# Nanobody variants against acyl carrier protein

The target is bacterial acyl carrier protein: METKFLEQFTELLEMEQPVKLNDIFREYENWDSLAYLSVISFVDEEYGIVIPREEFGKMKTVKDIIDYIAANS

Starting nanobody (both chains are numbered sequentially): EVQLVESGGGLVQPGGSLTLSCAASGFTVSSKNMAWYRQAPGKKRELVAYILISGYTDYMKSVKGRFTISRDNAKNSVYLQMNSLRAEDTAVYYCAANPRRSEGGYWGQGTLVTVSS

In silico complex, binder last:
Amino acid sequence: METKFLEQFTELLEMEQPVKLNDIFREYENWDSLAYLSVISFVDEEYGIVIPREEFGKMKTVKDIIDYIAANS
Amino acid sequence: EVQLVESGGGLVQPGGSLTLSCAASGFTVSSKNMAWYRQAPGKKRELVAYILISGYTDYMKSVKGRFTISRDNAKNSVYLQMNSLRAEDTAVYYCAANPRRSEGGYWGQGTLVTVSS
Repeated sequence: METKFLEQFTELLEMEQPVKLNDIFREYENWDSLAYLSVISFVDEEYGIVIPREEFGKMKTVKDIIDYIAANS
Repeated sequence: EVQLVESGGGLVQPGGSLTLSCAASGFTVSSKNMAWYRQAPGKKRELVAYILISGYTDYMKSVKGRFTISRDNAKNSVYLQMNSLRAEDTAVYYCAANPRRSEGGYWGQGTLVTVSS
């Protein structure tokens, strides 16, 4: 669920600390276009949900991603 | 063994067109998320375009409307059609399968595109 997502997201981005819901993911030191596509690919593979680039651009926090997944499941 | 081989790069004048090809082996291109990245001298590698397993495509803002990514399952290949080329499009272009920070991503050797008068 939400806890599982946070664990997978932490591993996906190779974060040294567990990711939290209110983290602003673009502020991560390692955020780049590879991180972006890793997230998009992960959501598509795990949830079958395509996040369009324009919609992803509106998201700020990790919770925003989870909320999008929930709204489109 | 997974392999990606890019081709189609070259020298082209501003306003010109090129088609890059990425021939895949060891997997079916429709079974993986596929992407084109590019790296200009002295710059970071940047995402250009991608096509997801579902067929969804998207592009970086500066190339949207000029570049088109596609895949051909019969030829097991991914393409990047580049139109209205500009000097800032000069870079080595890389094909990638499941591009990730973690294990599981595969990259080609790159093909050079030079846009110059």

All structures and outcomes here are computed predictions, and none has been confirmed by experiment.

## 1. p.Arg100Tyr

Problem: Arg100, in the binder's CDR3 loop, forms a salt bridge with target Glu45. What does p.Arg100Tyr do?

Solution: The edit is predicted to be tolerated without clear gain, so the starting design stays. Tyr100 lies against target Ser38 and Ser41 and hydrogen-bonds to Glu45. These contacts may compensate for the salt bridge, suggesting that a positive charge is not essential here.

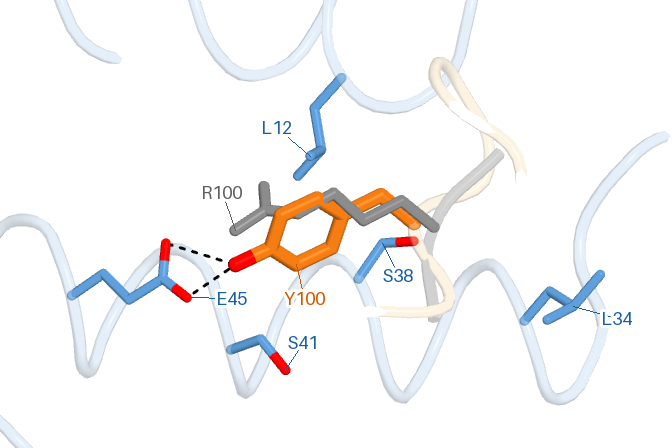
The p.Arg100Tyr edit, with the old side chain in gray, the new one in orange and target residues, including Ser38, Ser41 and Glu45, in blue. Each close-up shows one of several predicted models, with close polar atoms joined by dashes; the text follows the consensus of the predictions, so the two can differ.

## 2. p.Leu52Ile

Problem: Binder Leu52, in CDR2, touches target Ile40, Asp44 and Val50. Does moving its branch point with p.Leu52Ile matter?

Solution: Computed binding is about the same, and Leu52 is retained. Ile52 reaches only target Asp44, and hydrogen bonds from binder Asn33 to target Glu45 and from binder Tyr37 to target Ser33 disappear. The contacts do not explain why these losses cost so little.

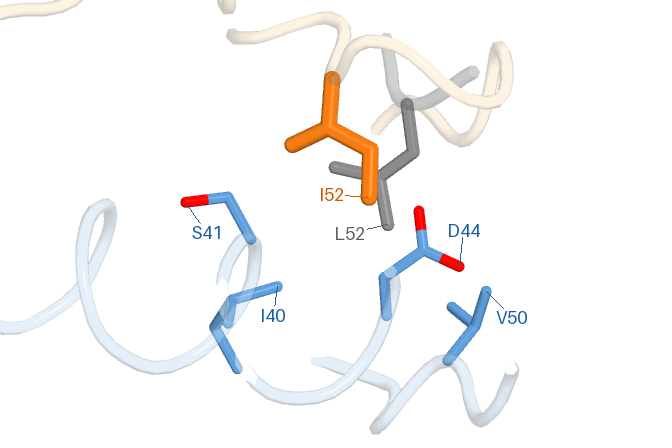
The p.Leu52Ile edit beside target Ile40, Ser41, Asp44 and Val50.

## 3. p.Arg101Val

Problem: Binder Arg101, in CDR3, touches target Leu13, Asn30 and Leu34, hydrogen-bonds to the Asn30 backbone and forms a salt bridge with Asp32. How does p.Arg101Val fare?

Solution: The modelled interface improves, and this variant becomes the best design so far. Val101 nestles among target Leu13, Glu14, Leu34 and Ala35, while its backbone hydrogen-bonds to Ser38. A compact hydrophobic side chain probably suits this largely nonpolar patch better than a long, flexible, charged one.

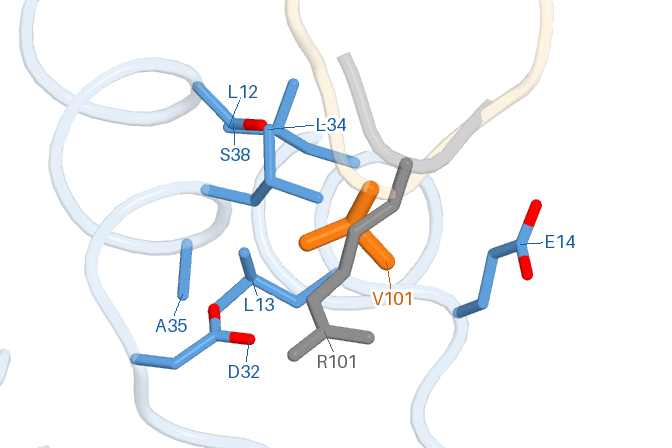
The p.Arg101Val edit with target Leu13, Glu14, Asp32, Leu34, Ala35 and Ser38.

## 4. p.Tyr56Arg

Problem: Binder Tyr56, in CDR2, rests against target Val50 and Pro52 and hydrogen-bonds to the backbone of Arg53. What follows from p.Tyr56Arg?

Solution: The predicted effect is strongly negative, and Tyr56 stays. The complex cannot be modelled reliably, so the new contacts are unknown. Arginine may be a poor substitute for a ring against this nonpolar stretch of loop, and it could bring a like charge near target Arg53.

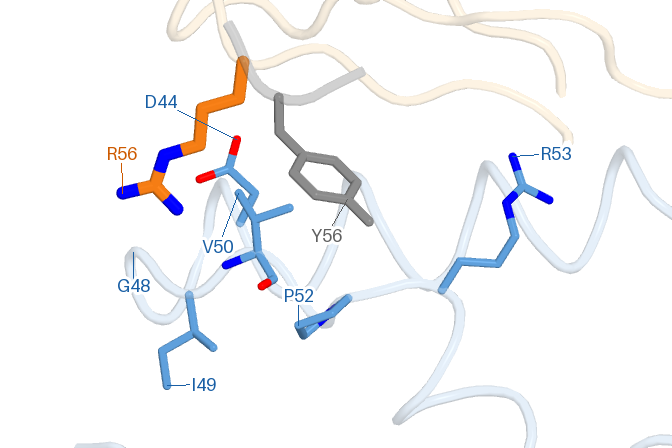
The p.Tyr56Arg edit with target Asp44, Val50, Pro52 and Arg53.

## 5. p.Tyr56Met

Problem: With p.Tyr56Met, a flexible nonpolar chain replaces the binder ring that meets target Val50, Pro52 and Arg53. What is the effect?

Solution: Computed binding goes down, so the edit is dropped. Met56 still touches target Val50 but loses Pro52 and the hydrogen bond to Arg53. Binder Asp58 gains a salt bridge with target Arg53, apparently too little to make up for tyrosine's flat ring and hydroxyl.

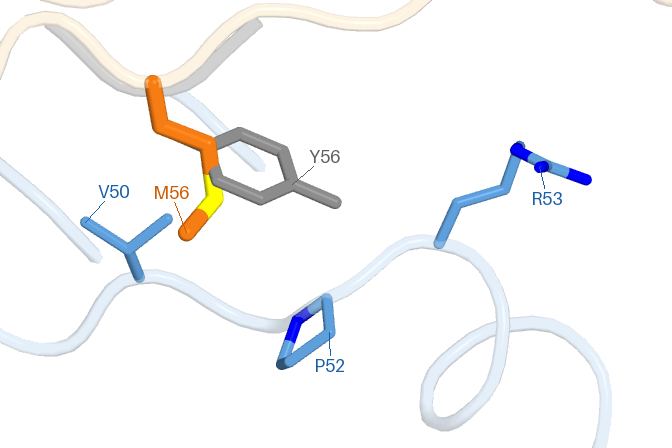
The p.Tyr56Met edit beside target Val50, Pro52 and Arg53.

## 6. p.Leu52His

Problem: In the best design so far, binder Leu52 contacts target Ile40 and Val50. How does the complex respond to p.Leu52His?

Solution: The edit is predicted to destabilize the complex severely and is not kept. No trustworthy binding geometry emerges. Since isoleucine is tolerated here, a plausible inference is that these nonpolar target residues prefer an aliphatic neighbour to a polar ring.

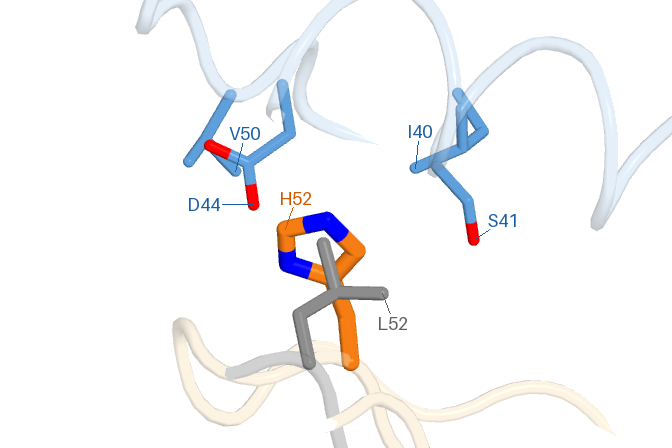
The p.Leu52His edit with target Ile40, Ser41, Asp44 and Val50.

## 7. p.Val101Gly

Problem: Binder Val101 sits among target Leu13, Glu14, Leu34 and Ala35, with a backbone hydrogen bond to Ser38. What happens when p.Val101Gly removes its side chain?

Solution: The modelled interface deteriorates, and valine remains. Gly101 preserves the bond to target Ser38 but none of the side-chain packing. The benefit of valine therefore seems to involve filling this patch, beyond simply removing arginine.

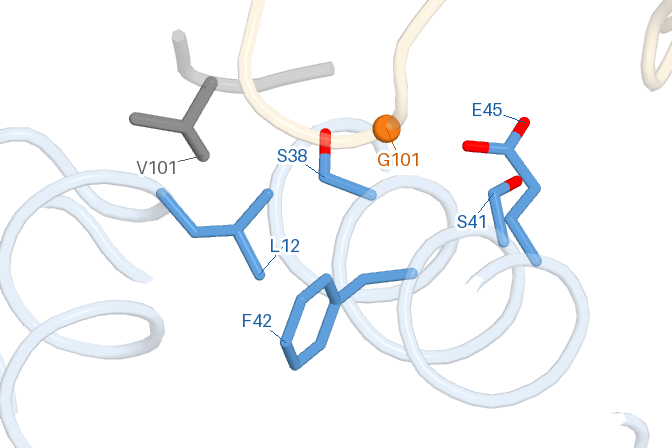
The p.Val101Gly edit near target Leu12, Ser38, Ser41, Phe42 and Glu45, with the old binder laid onto the new pose.

## 8. p.Arg100Trp

Problem: Binder Arg100 now touches target Ser38 as well as pairing with Glu45. What does the broad ring introduced by p.Arg100Trp do?

Solution: The predicted effect is negative, so the variant is set aside. Trp100 spreads over target Leu12, Ser38, Ser41 and Glu45 without a salt bridge. Unlike the tolerated tyrosine, it makes no hydrogen bond to target Glu45, so it may cover polar groups without satisfying them.

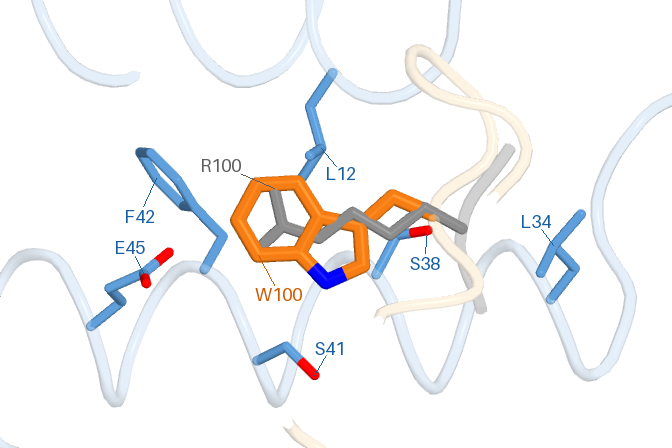
The p.Arg100Trp edit with target Leu12, Ser38, Ser41 and Glu45.

## 9. p.Tyr50Pro

Problem: Binder Tyr50, in CDR2, lies against target Tyr36 and Leu37 and hydrogen-bonds to Tyr36. How does p.Tyr50Pro compare?

Solution: This edit is predicted to be damaging and is discarded. Pro50 only grazes target Leu37, although binder Asp58 gains a salt bridge with target Arg53. Proline is probably too short to cover this part of the target helix, and it may also strain the binder's backbone.

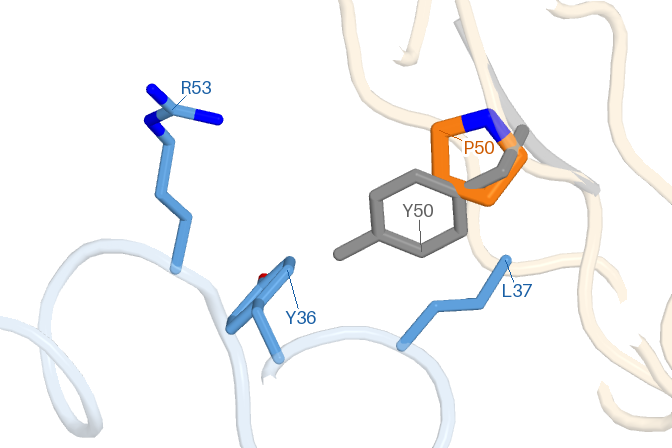
The p.Tyr50Pro edit beside target Tyr36, Leu37 and Arg53.

## 10. p.Asn33His

Problem: Binder Asn33, in CDR1, hydrogen-bonds to target Ser41. What is the result of p.Asn33His?

Solution: Computed binding goes up, and His33 is carried forward with Val101. The histidine contacts target Ser41, Asp44 and Glu45 and hydrogen-bonds to Glu45. Nearby, binder Arg100 gains a hydrogen bond to target Ser41 and contact with Phe42. A larger side chain that can still donate hydrogen bonds appears to suit this acidic end of the helix.

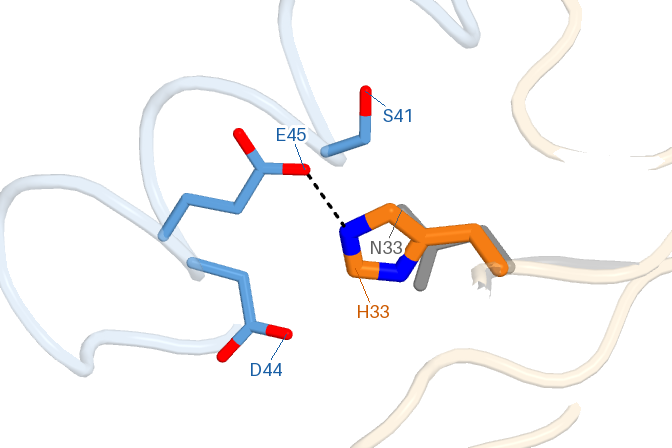
The p.Asn33His edit facing target Ser41, Asp44 and Glu45.

## 11. p.Tyr56Gln

Problem: Binder Tyr56 still meets target Val50 and Pro52 and bonds to the Arg53 backbone. What does the neutral amide of p.Tyr56Gln do there?

Solution: The modelled interface deteriorates sharply, leaving Tyr56 in place. Gln56 touches only target Val50, and binder Tyr50 loses its hydrogen bond to target Tyr36. With charged, nonpolar and polar chains all falling short, the shape and reach of tyrosine probably matter.

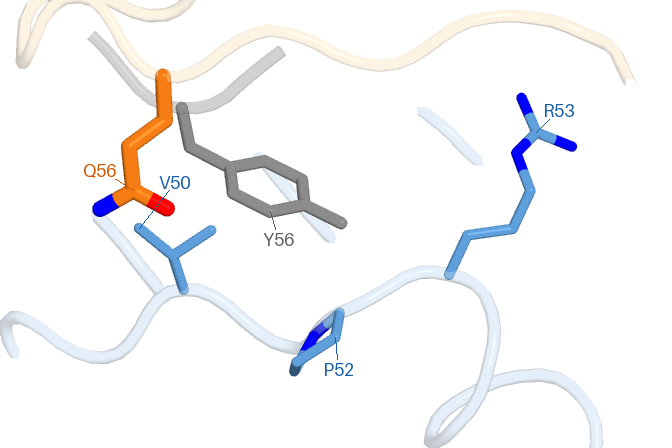
The p.Tyr56Gln edit beside target Val50, Pro52 and Arg53.

## 12. p.Val101Gly with His33

Problem: With His33 in the binder, Val101 still contacts target Leu13, Glu14, Leu34, Ala35 and Ser38. How does p.Val101Gly fare in this setting?

Solution: The edit is again predicted to destabilize the complex, and valine stays. Gly101 keeps only the backbone bond to target Ser38, and binder Ser102 loses touch with target Glu14. The gain in CDR1 apparently cannot replace the packing in CDR3.

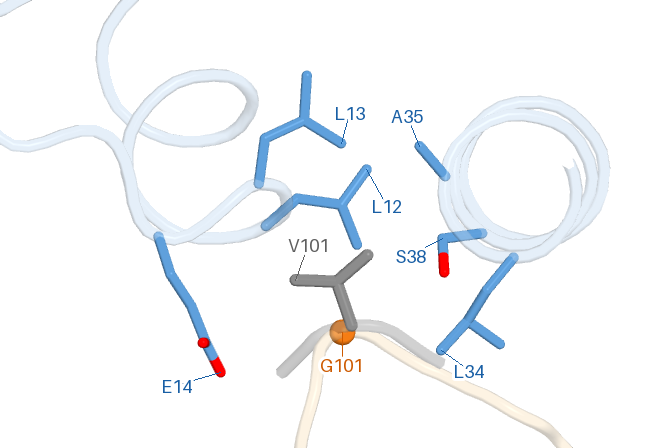
The p.Val101Gly edit among target Leu13, Glu14, Leu34, Ala35 and Ser38.

## 13. p.Pro99Phe

Problem: Binder Pro99, in CDR3, leans against target Leu37. What comes of offering a larger hydrophobic group with p.Pro99Phe?

Solution: Computed binding goes down steeply, so proline is retained. Phe99 still touches target Leu37 and adds a backbone hydrogen bond to Ser38. However, binder Leu47 loses its backbone bond to target Ser33, and binder Arg100 loses contact with target Ser38 and its bond to Ser41. Proline's compact, rigid ring may position the loop for its neighbours.

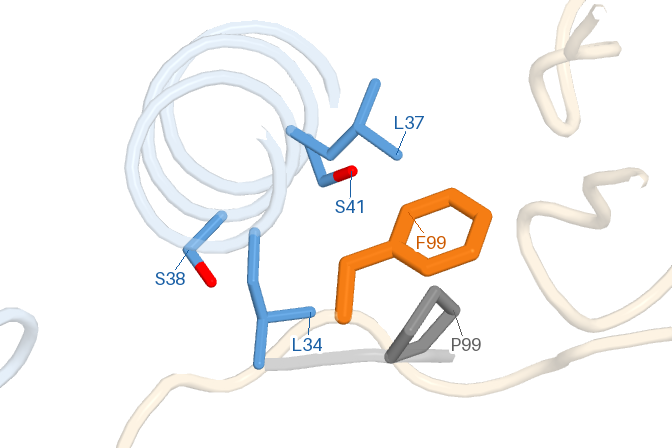
The p.Pro99Phe edit with target Leu34, Leu37, Ser38 and Ser41.

## 14. p.Arg100Leu

Problem: Binder Arg100 now touches target Leu12, Ser38 and Phe42, hydrogen-bonds to Ser41 and forms a salt bridge with Glu45. What does p.Arg100Leu do?

Solution: The edit is predicted to be advantageous, and Leu100 joins His33 and Val101 in the best design so far. Leucine contacts only target Leu37. Hydrogen bonds appear from binder Tyr37 to target Ser33 and from binder Ser54 to target Asp44, while binder His33 loses some packing and binder Leu47 its backbone bond to target Ser33. The contacts alone do not explain the gain, though a smaller aliphatic residue may let the interface settle differently.

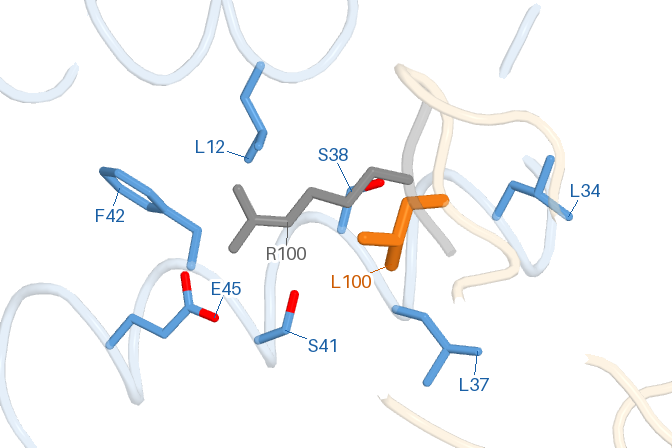
The p.Arg100Leu edit with target Leu12, Leu37, Ser38, Ser41, Phe42 and Glu45.

## 15. p.Asp58Phe

Problem: Binder Asp58, in CDR2, lies against target Arg53 and hydrogen-bonds to its backbone. How does p.Asp58Phe affect the complex?

Solution: The predicted effect is very negative, and Asp58 stays. The binder's placement becomes too uncertain for contacts to be assigned. Phenylalanine's side chain can neither accept that hydrogen bond nor complement arginine's charge, and its bulk may crowd the target loop.

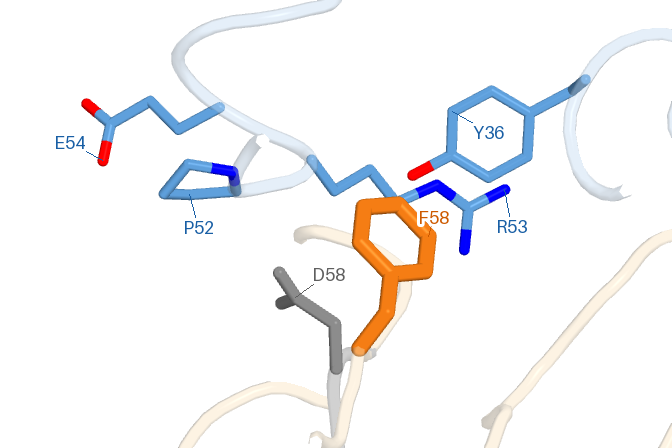
The p.Asp58Phe variant laid onto the earlier design's pose, beside target Tyr36, Pro52, Arg53 and Glu54.

## 16. p.Val101Gly with His33 and Leu100

Problem: Now next to binder Leu100, Val101 keeps its contacts with target Leu13, Glu14, Leu34, Ala35 and Ser38. What is the effect of p.Val101Gly here?

Solution: It is predicted to be highly damaging and is not adopted. Gly101 again holds only the backbone bond to target Ser38, and the recently gained hydrogen bonds to target Ser33 and Asp44 vanish. Valine may matter more as an anchor once the broad contacts of binder Arg100 are gone.

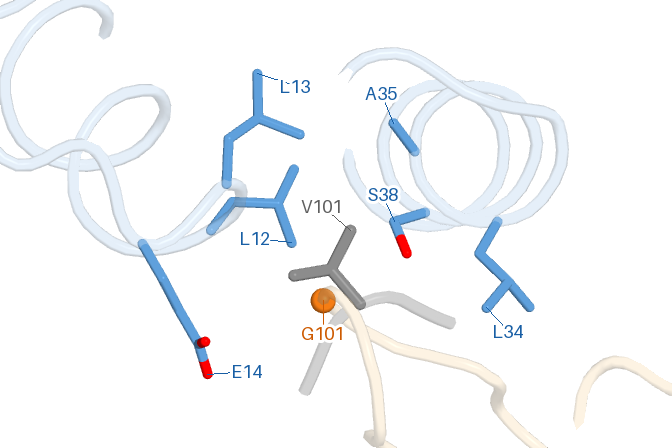
The p.Val101Gly edit with target Leu13, Glu14, Leu34, Ala35 and Ser38.

## 17. p.Leu100Trp

Problem: Binder Leu100 touches target Leu37. What happens when p.Leu100Trp enlarges this side chain?

Solution: The modelled interface deteriorates greatly, so leucine remains. Trp100 reaches target Leu12, Ser38, Ser41, Phe42 and Glu45 and hydrogen-bonds to Ser41, but binder Tyr37 loses its hold on target Ser33. As in variant 8, wider contact does not help. The bulky ring may cover target Glu45 unfavorably or shift the binder.

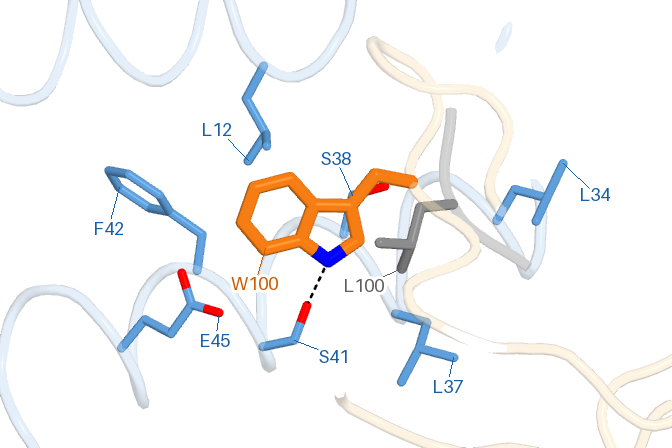
The p.Leu100Trp edit with target Leu12, Leu37, Ser38, Ser41, Phe42 and Glu45.

## 18. p.Ser54Phe

Problem: Binder Ser54, in CDR2, hydrogen-bonds to target Asp44. What follows from p.Ser54Phe?

Solution: Computed binding is essentially unchanged, and serine is kept. Phe54 gives up the hydrogen bond and rests against target Glu45, with other contacts undisturbed. This position probably lies at the rim of the interface, where there is room for either residue.

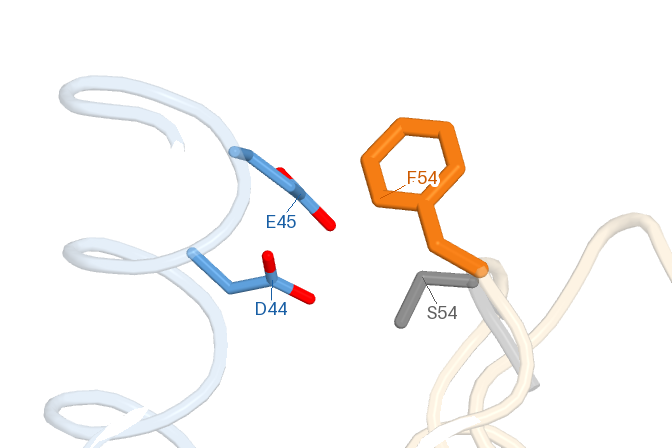
The p.Ser54Phe edit beside target Asp44 and Glu45.

## 19. p.Tyr50Leu

Problem: Binder Tyr50 now spans target Tyr36, Leu37 and Ile40 and hydrogen-bonds to Tyr36. How does the aliphatic replacement p.Tyr50Leu fare?

Solution: The edit is predicted to destabilize the complex strongly, and tyrosine stays. Leu50 contacts only target Ile40, and binder Leu47 loses touch with target Leu37. Together with the proline result, this suggests that nonpolar character alone cannot replace tyrosine's long ring and hydroxyl.

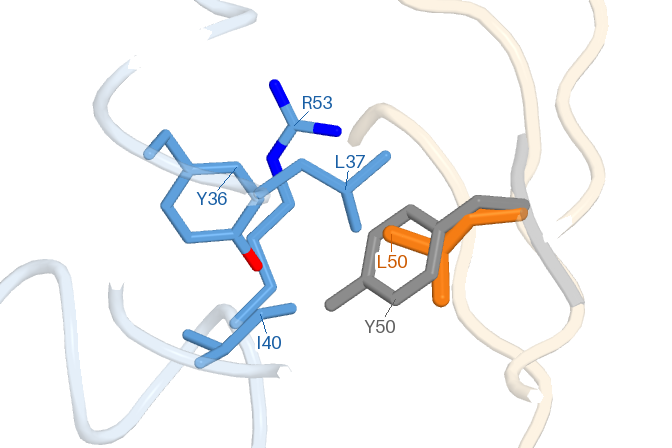
The p.Tyr50Leu edit with target Tyr36, Leu37, Ile40 and Arg53.

## The best design overall

Variant 14 is the best of the series. It carries p.Asn33His + p.Arg100Leu + p.Arg101Val, and its predicted binding is far better than that of the starting design, with a confidently modelled interface.

Final sequence: EVQLVESGGGLVQPGGSLTLSCAASGFTVSSKHMAWYRQAPGKKRELVAYILISGYTDYMKSVKGRFTISRDNAKNSVYLQMNSLRAEDTAVYYCAANPLVSEGGYWGQGTLVTVSS

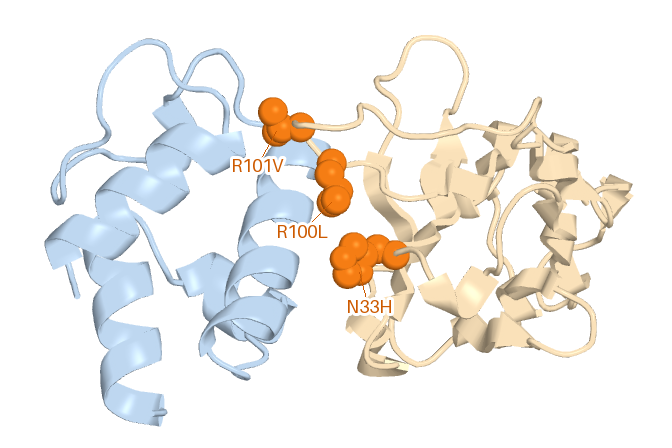
The whole final complex, with the target in pale blue, the binder in pale orange and the side chains of p.Asn33His + p.Arg100Leu + p.Arg101Val as orange spheres.

## What this target wants from a binder

The predictions favor compact nonpolar residues in CDR3. Binder Val101 fills the patch formed by target Leu13, Glu14, Leu34 and Ala35, while binder Pro99 and Leu100 cover target Leu37. Beside them, the binder's framework residues Tyr37 and Leu47 meet the helix around target Ser33, although no variant tests them.

In CDR2, the predictions favor tyrosine at binder position 50, against target Tyr36, Leu37 and Ile40, and at binder position 56, against target Val50. They also favor an aliphatic residue at binder position 52 and aspartate at 58, the latter bonding to the backbone of target Arg53. In CDR1, histidine at binder position 33 is preferred to asparagine opposite target Ser41 and Glu45. Binder position 54 accepts either serine or phenylalanine.

The binder edits predicted to be worth avoiding are glycine at 101, tryptophan at 100, phenylalanine at 58 or 99, histidine at 52 and the non-aromatic replacements tried at 50 and 56. Salt bridges and extra contacts are unreliable guides here: at both 100 and 101, computed binding goes up when a salt-bridged arginine gives way to a smaller aliphatic side chain.